A minibinder against a Nematocida FAD/NAD(P)-binding domain-containing protein

We begin with a 63-residue minibinder that lays its first and third helices against a mostly helical surface of its target, an FAD/NAD(P)-binding domain-containing protein from Nematocida. Every structure and every effect on binding here is computed rather than measured.

The target sequence, possibly a single domain of the protein: MKVFDIVIIGRNISAMTAAIYAAMSKSNTLYISPPTEKGQVTGVNKYVGYLSGDYENFRMSTYKQLKKFDIPESDFPVERIMVEDEYLRIFTDEEILAKTVIISTDDVLEKVEGDNNSKMIFKCGNLINNQTEMIALAGTGCMAAMDARTFISEHK

The starting design: DDDDDDDYLFLLAIEMAVQYYRFGEPDPEEMRAFRSMSPEQQEQVIEAIDSFLKQLGGEFRRR

Backbone model:
Amino acid sequence: MKVFDIVIIGRNISAMTAAIYAAMSKSNTLYISPPTEKGQVTGVNKYVGYLSGDYENFRMSTYKQLKKFDIPESDFPVERIMVEDEYLRIFTDEEILAKTVIISTDDVLEKVEGDNNSKMIFKCGNLINNQTEMIALAGTGCMAAMDARTFISEHK
Amino acid sequence: DDDDDDDYLFLLAIEMAVQYYRFGEPDPEEMRAFRSMSPEQQEQVIEAIDSFLKQLGGEFRRR
């Protein structure tokens, strides 16, 4: 059974940024970008403040940076996330164990069964005050990764 | 890959902005990287940091 330190779920800039910073910390990291027919984040922000109109370019560039870390990736749907005593169990095409999970959208958060306020769950992106600005989306991803890393360090 | 400088700058700006937001100062390693940049790159980083702090301003401005 695979056990990851940090599992990040999302296709958006917030999730990818979280994945980059988690990978930089040498944590055992998995990036899950569930398939979504909408390409949902690319046009959803009709503009992202200062960077409006260039969101897809930044998203692709960010993914290019993420690829440099050569971490495991999955694009299967996430069906359920169960909160256990000391880990999360994530159901995709297989079962994945995680010490922490980073979630960027409501539809994924709604798949959490059990204590959805667990200290093992870290939120970013649109879950933070309905953020739409590119810089804020990315920054909340970075903060979630830092917090997950700190949590792991404190709960050996 | 040399043509990814903008991507690198974006990521550094984000991390520096988060450090400012949470701790009031950047990480020393990041500050060294910043100081080695061209003035134009430095200005871009500062603008990104300022934009980030403004977006989270409610929490940032509270005491």

Let's walk along the binder's helix 1. D4 forms a salt bridge with target K68, and D7 hydrogen-bonds to target S61. Then F10, L11, I14 and V18 make a hydrophobic stripe across target residues including F58, Y21, I135 and C142, and R22 pairs with target D147. From helix 3, F52 and Q55 rest on the target around A136. This is our working design, meaning the best so far, and each variant is built from it and compared with it.

First comes L11->I with R22->Y. L11 lies against target I20, Y21 and Q65, while R22 touches target M143 besides pairing with D147. Should the binder carry both, its predicted affinity will fall sharply. No reliable bound arrangement emerges, so the loss of arginine's charge is only one possible cause.

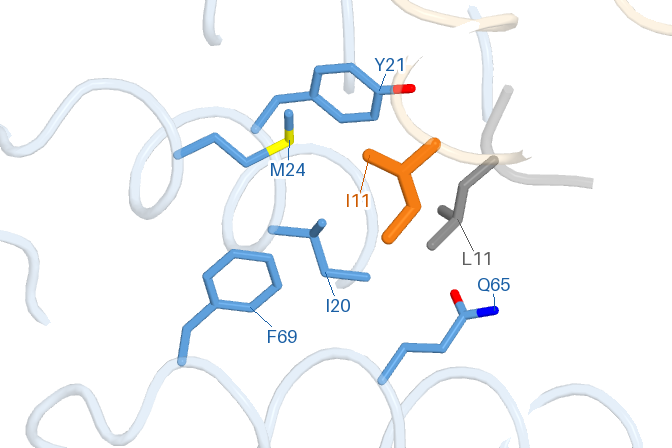
L11->I near target I20, Y21 and Q65, with the old side chain gray, the new one orange and target residues blue. These views use one predicted model apiece and draw its polar contacts as dashes; the description keeps to bonds found in a majority of the models.

Next are I14->Y and Q19->L, both in helix 1. I14 nestles among target I135, A138, G139 and C142, and Q19 grazes target M146. The model suggests that the pair leaves affinity far lower than before. The binder cannot be placed with confidence; tyrosine may be too bulky there, though neither mutation is tested alone.

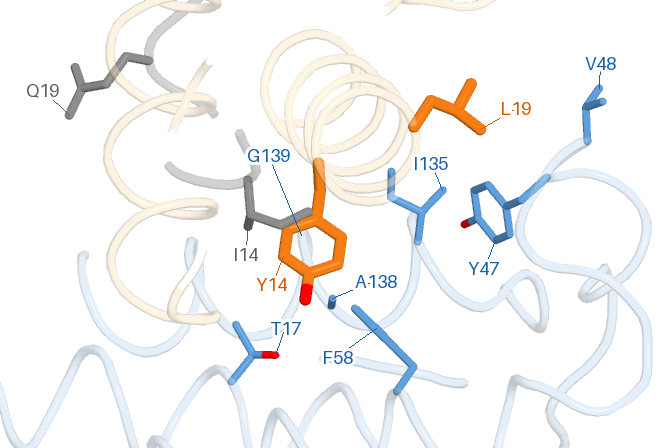
I14->Y and Q19->L, with target residues including I135, A138 and G139.

Now take Y8->R, at a helix 1 tyrosine that only brushes target Q65. The predicted effect on the binder's hold: neither appreciably tighter nor looser. Arginine finds no lasting partner, which suggests a peripheral position, and we keep tyrosine.

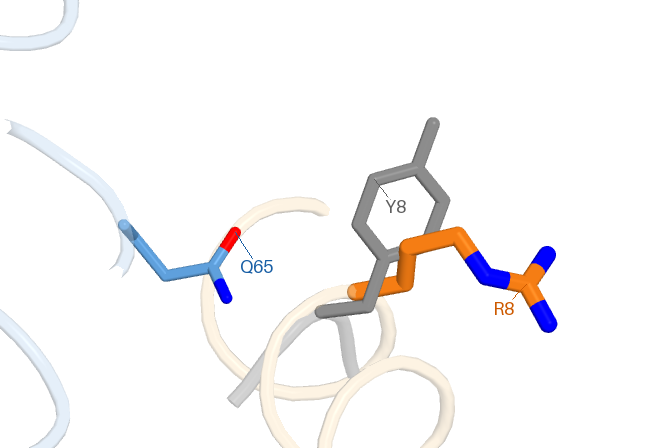
Y8->R beside target Q65.

Consider D7->M with I14->T. D7 touches target S61 and Q65, and I14 occupies the patch around target A138. This variant probably binds better, by the prediction, and becomes the working design. M7 spreads across target F58, S61, T62 and Q65, while T14 retains only target A138, and binder L9 gains target V48. Methionine's long nonpolar chain may more than repay the lost hydrogen bond, but we cannot divide the credit.

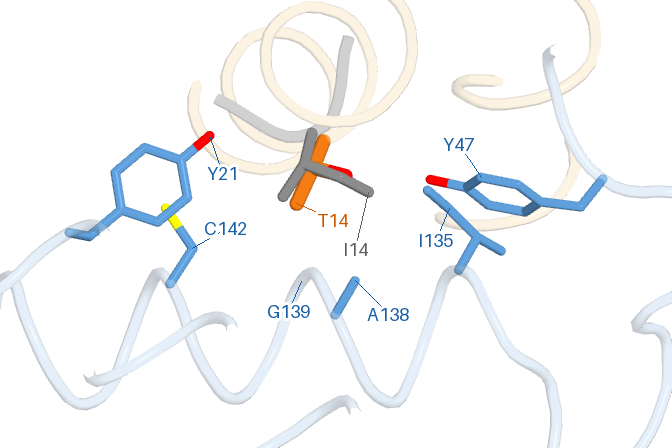
I14->T among target I135, A138, G139 and C142.

Nearby, A13->M replaces an alanine just within reach of target V48. It seems from the modelling that this variant binds more strongly than the working design, so we carry it forward. M13 reaches target Y47, plausibly covering loop surface that alanine is too short to bury. Binder D3 also gains hydrogen bonds to target Y50 and S61.

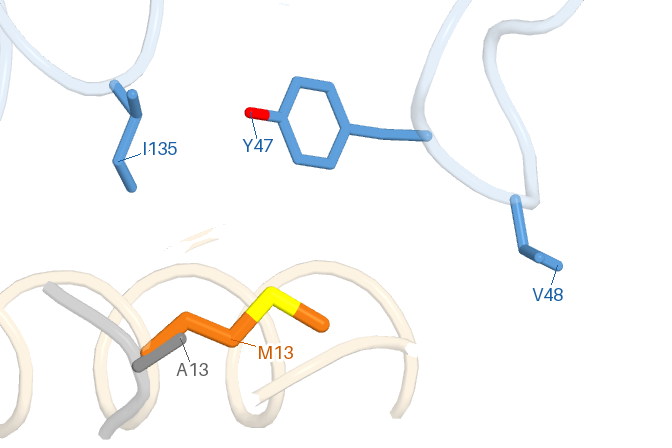
A13->M with target Y47, V48 and I135.

Now we combine D1->W, F10->M and R22->N. D1, in the opening loop, pairs with target K64; F10 sits among target Y47, F58, M134, I135 and A138; R22 bridges to target D147. Should the binder carry all three, its affinity is expected to drop steeply. With no dependable complex to inspect, we cannot say which loss matters most.

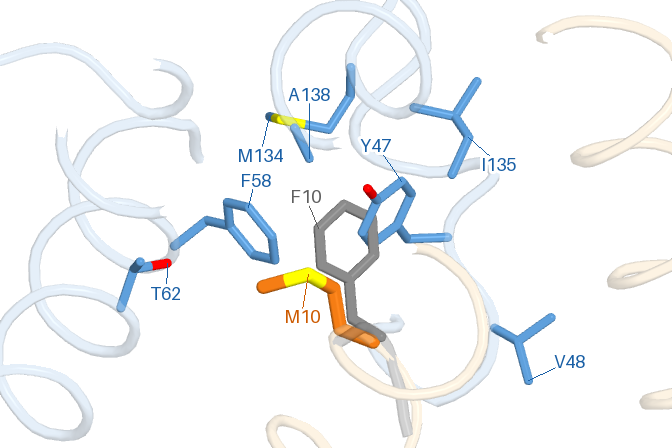
F10->M amid target Y47, F58, T62 and M134.

Another variant pairs F10->M, in that same hydrophobic pocket, with Q44->W, where helix 3 skims target V48. The model suggests that this leaves affinity much lower. W44 meets target G49, but M10 gives up the pocket and merely grazes target V48. A flexible chain probably cannot fill the space as the aromatic ring does, although tryptophan may share the blame.

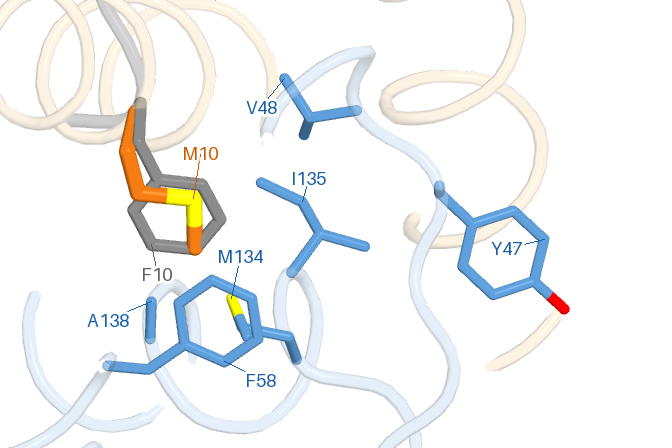
F10->M with target V48, F58, I135 and A138.

On helix 3 we try A48->F and S51->F. A48 rests on target I135, and S51 lightly touches target K46, E133 and I135. The computed effect on the binder's hold: looser. Both rings settle against those same neighbours, yet binder D3 loses its hydrogen bonds. Perhaps the added bulk shifts how helix 1 sits.

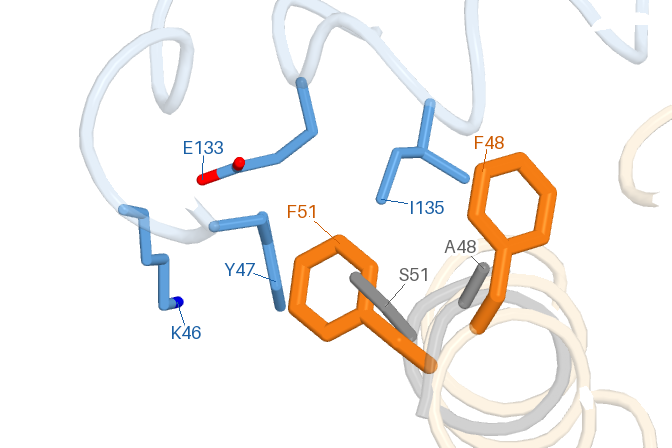
A48->F and S51->F beside target K46, Y47, E133 and I135.

What about R22->M alone, at the arginine touching target M143 and D147? This variant probably binds far worse, according to the model. Methionine makes only glancing contact with target M143, M146 and D147. It offers length without charge, so the salt bridge looks important.

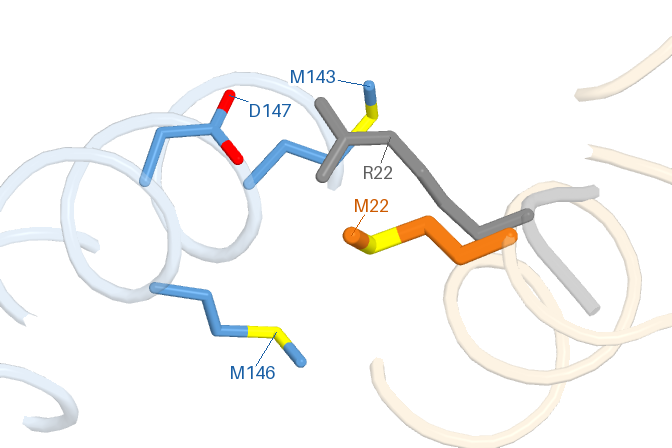
R22->M facing target M143, M146 and D147.

Back on helix 3, L56->I alters a leucine resting on target T140. It seems that this variant binds about as strongly as the working design, as modelled. Isoleucine touches target Q131 instead, apparently an even trade, and leucine stays.

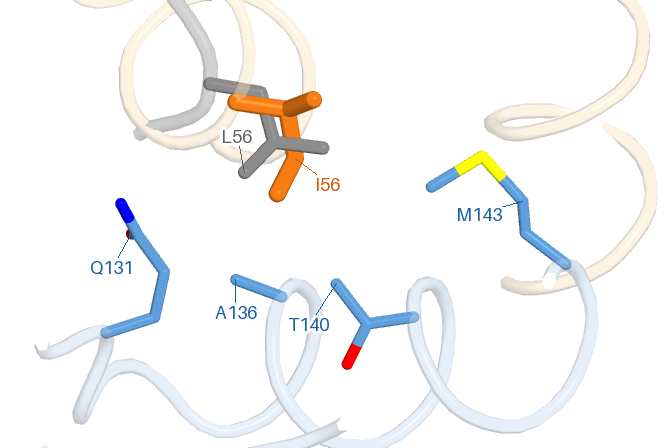
L56->I near target Q131 and T140.

At the same site beside target T140 comes L56->K. Should the binder carry lysine, its predicted affinity will fall a long way. K56 holds no consistent contact with the target. Given the isoleucine result, the position seems to accept a change of shape provided it remains hydrophobic.

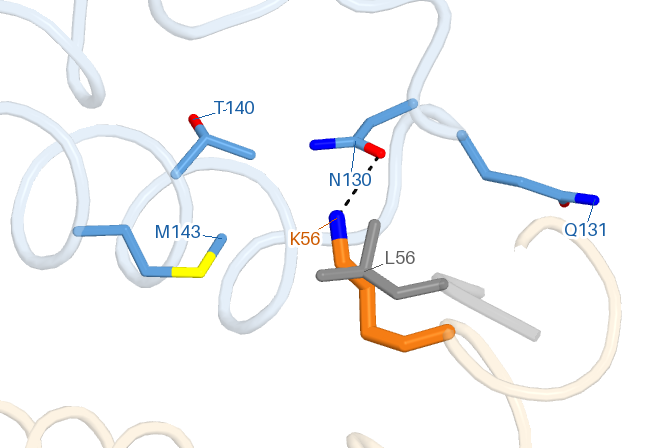
L56->K near target N130, Q131 and T140.

We return to helix 1 for L11->M and E15->L. L11 contacts target I20 and Q65 and makes a backbone hydrogen bond to target Y21, on which E15 also leans. The model suggests that these mutations leave affinity far below where it was. M11 keeps that bond and trades target Q65 for side-chain contact with Y21, while L15 scarcely reaches the ring. Weaker packing at position 15 may contribute, but the contacts do not clearly explain so large a drop.

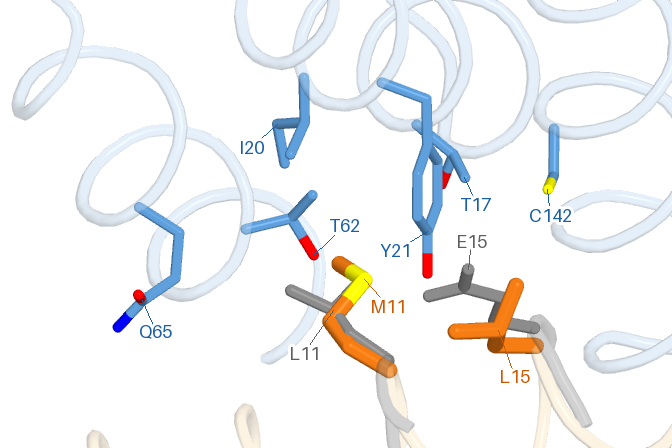
L11->M and E15->L around target I20, Y21 and Q65.

Next come D3->L, L11->I and F52->L. D3 hydrogen-bonds to target Y50 and S61, L11 adjoins target I20, and F52 covers target I135, A136, G139 and M143. The predicted effect on the hold: much looser. No trustworthy placement results, so the cause stays open. Both variants containing L11->I fare badly, but neither isolates it.

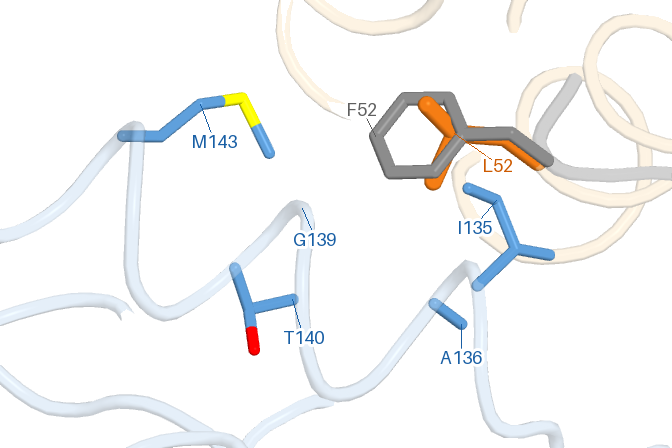
F52->L over target I135, A136, G139 and M143.

Now take F10->R with Q44->M, changing the ring in the pocket by target F58 and the glutamine near target V48. This variant probably binds much worse, the calculation says. R10 touches target F58 and hydrogen-bonds to target T62 but loses the rest of the pocket, and M44 finds no steady partner. A charged group likely suits this greasy site poorly.

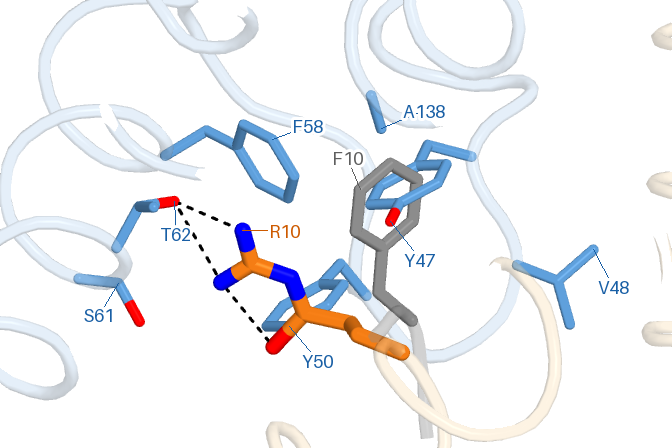
F10->R with target Y47, F58, T62 and A138.

Then we have Y8->R, S51->R and Q55->L. Y8 now has no stable contact, S51 skims target K46, E133 and I135, and Q55 lies on target E133 and A136. It seems from the prediction that this variant binds more strongly than the working design, and we keep all three. R51 forms a salt bridge with target E133 and lies along target Y47 and I135; L55 retains target E133, and R8 stays free. Binder E15 also gains a hydrogen bond to target Y21. The new charge pair is an attractive explanation, though it is never tested alone.

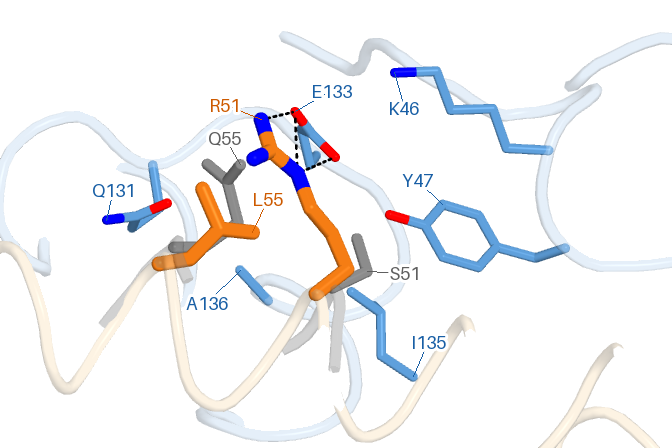
S51->R and Q55->L beside target Y47, E133 and I135.

Consider L9->F and L53->N. L9 in helix 1 touches target V48, while L53 in helix 3 has no regular partner on the target. Should the binder carry both, its modelled affinity will hold roughly steady. Neither new residue engages the target consistently. Contacts gained and lost elsewhere may cancel, and the working design stands.

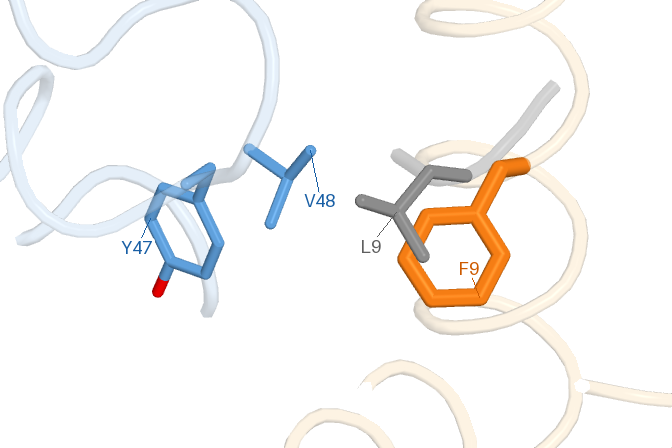
L9->F next to target Y47 and V48.

So the best design carries D7->M, Y8->R, A13->M, I14->T, S51->R and Q55->L. It is predicted to bind far better than the start, with a confidently modelled interface.

Its sequence: DDDDDDMRLFLLMTEMAVQYYRFGEPDPEEMRAFRSMSPEQQEQVIEAIDRFLKLLGGEFRRR

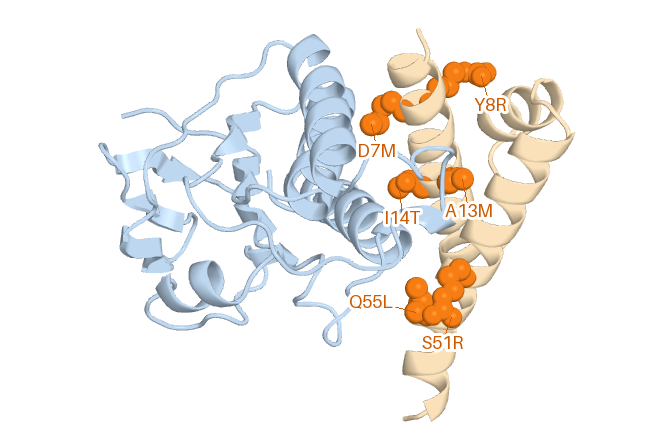
The whole final complex, target pale blue and binder pale orange, with side chains that differ from the start as orange spheres.

What does this target want? The predictions favor a largely nonpolar face on helix 1: methionine at 7 and phenylalanine at 10 around target F58, leucine at 11 by target Y21, methionine at 13 toward the target's Y47 and V48 loop, and valine at 18 near target C142. Position 14 accommodates a compact threonine. On helix 3, they favor a small residue at 48, phenylalanine at 52 over target I135, and an aliphatic side chain at 56. Around this core, they favor arginines at 22 and 51, facing target D147 and E133, and glutamate at 15 beside target Y21.

The clearest things to avoid, from single mutations, are removing the charge at 22 and adding one at 56. More tentatively, because those mutations come in combinations, the predictions argue against replacing F10 or L11, and against crowding positions 14, 48 and 51 with aromatic rings.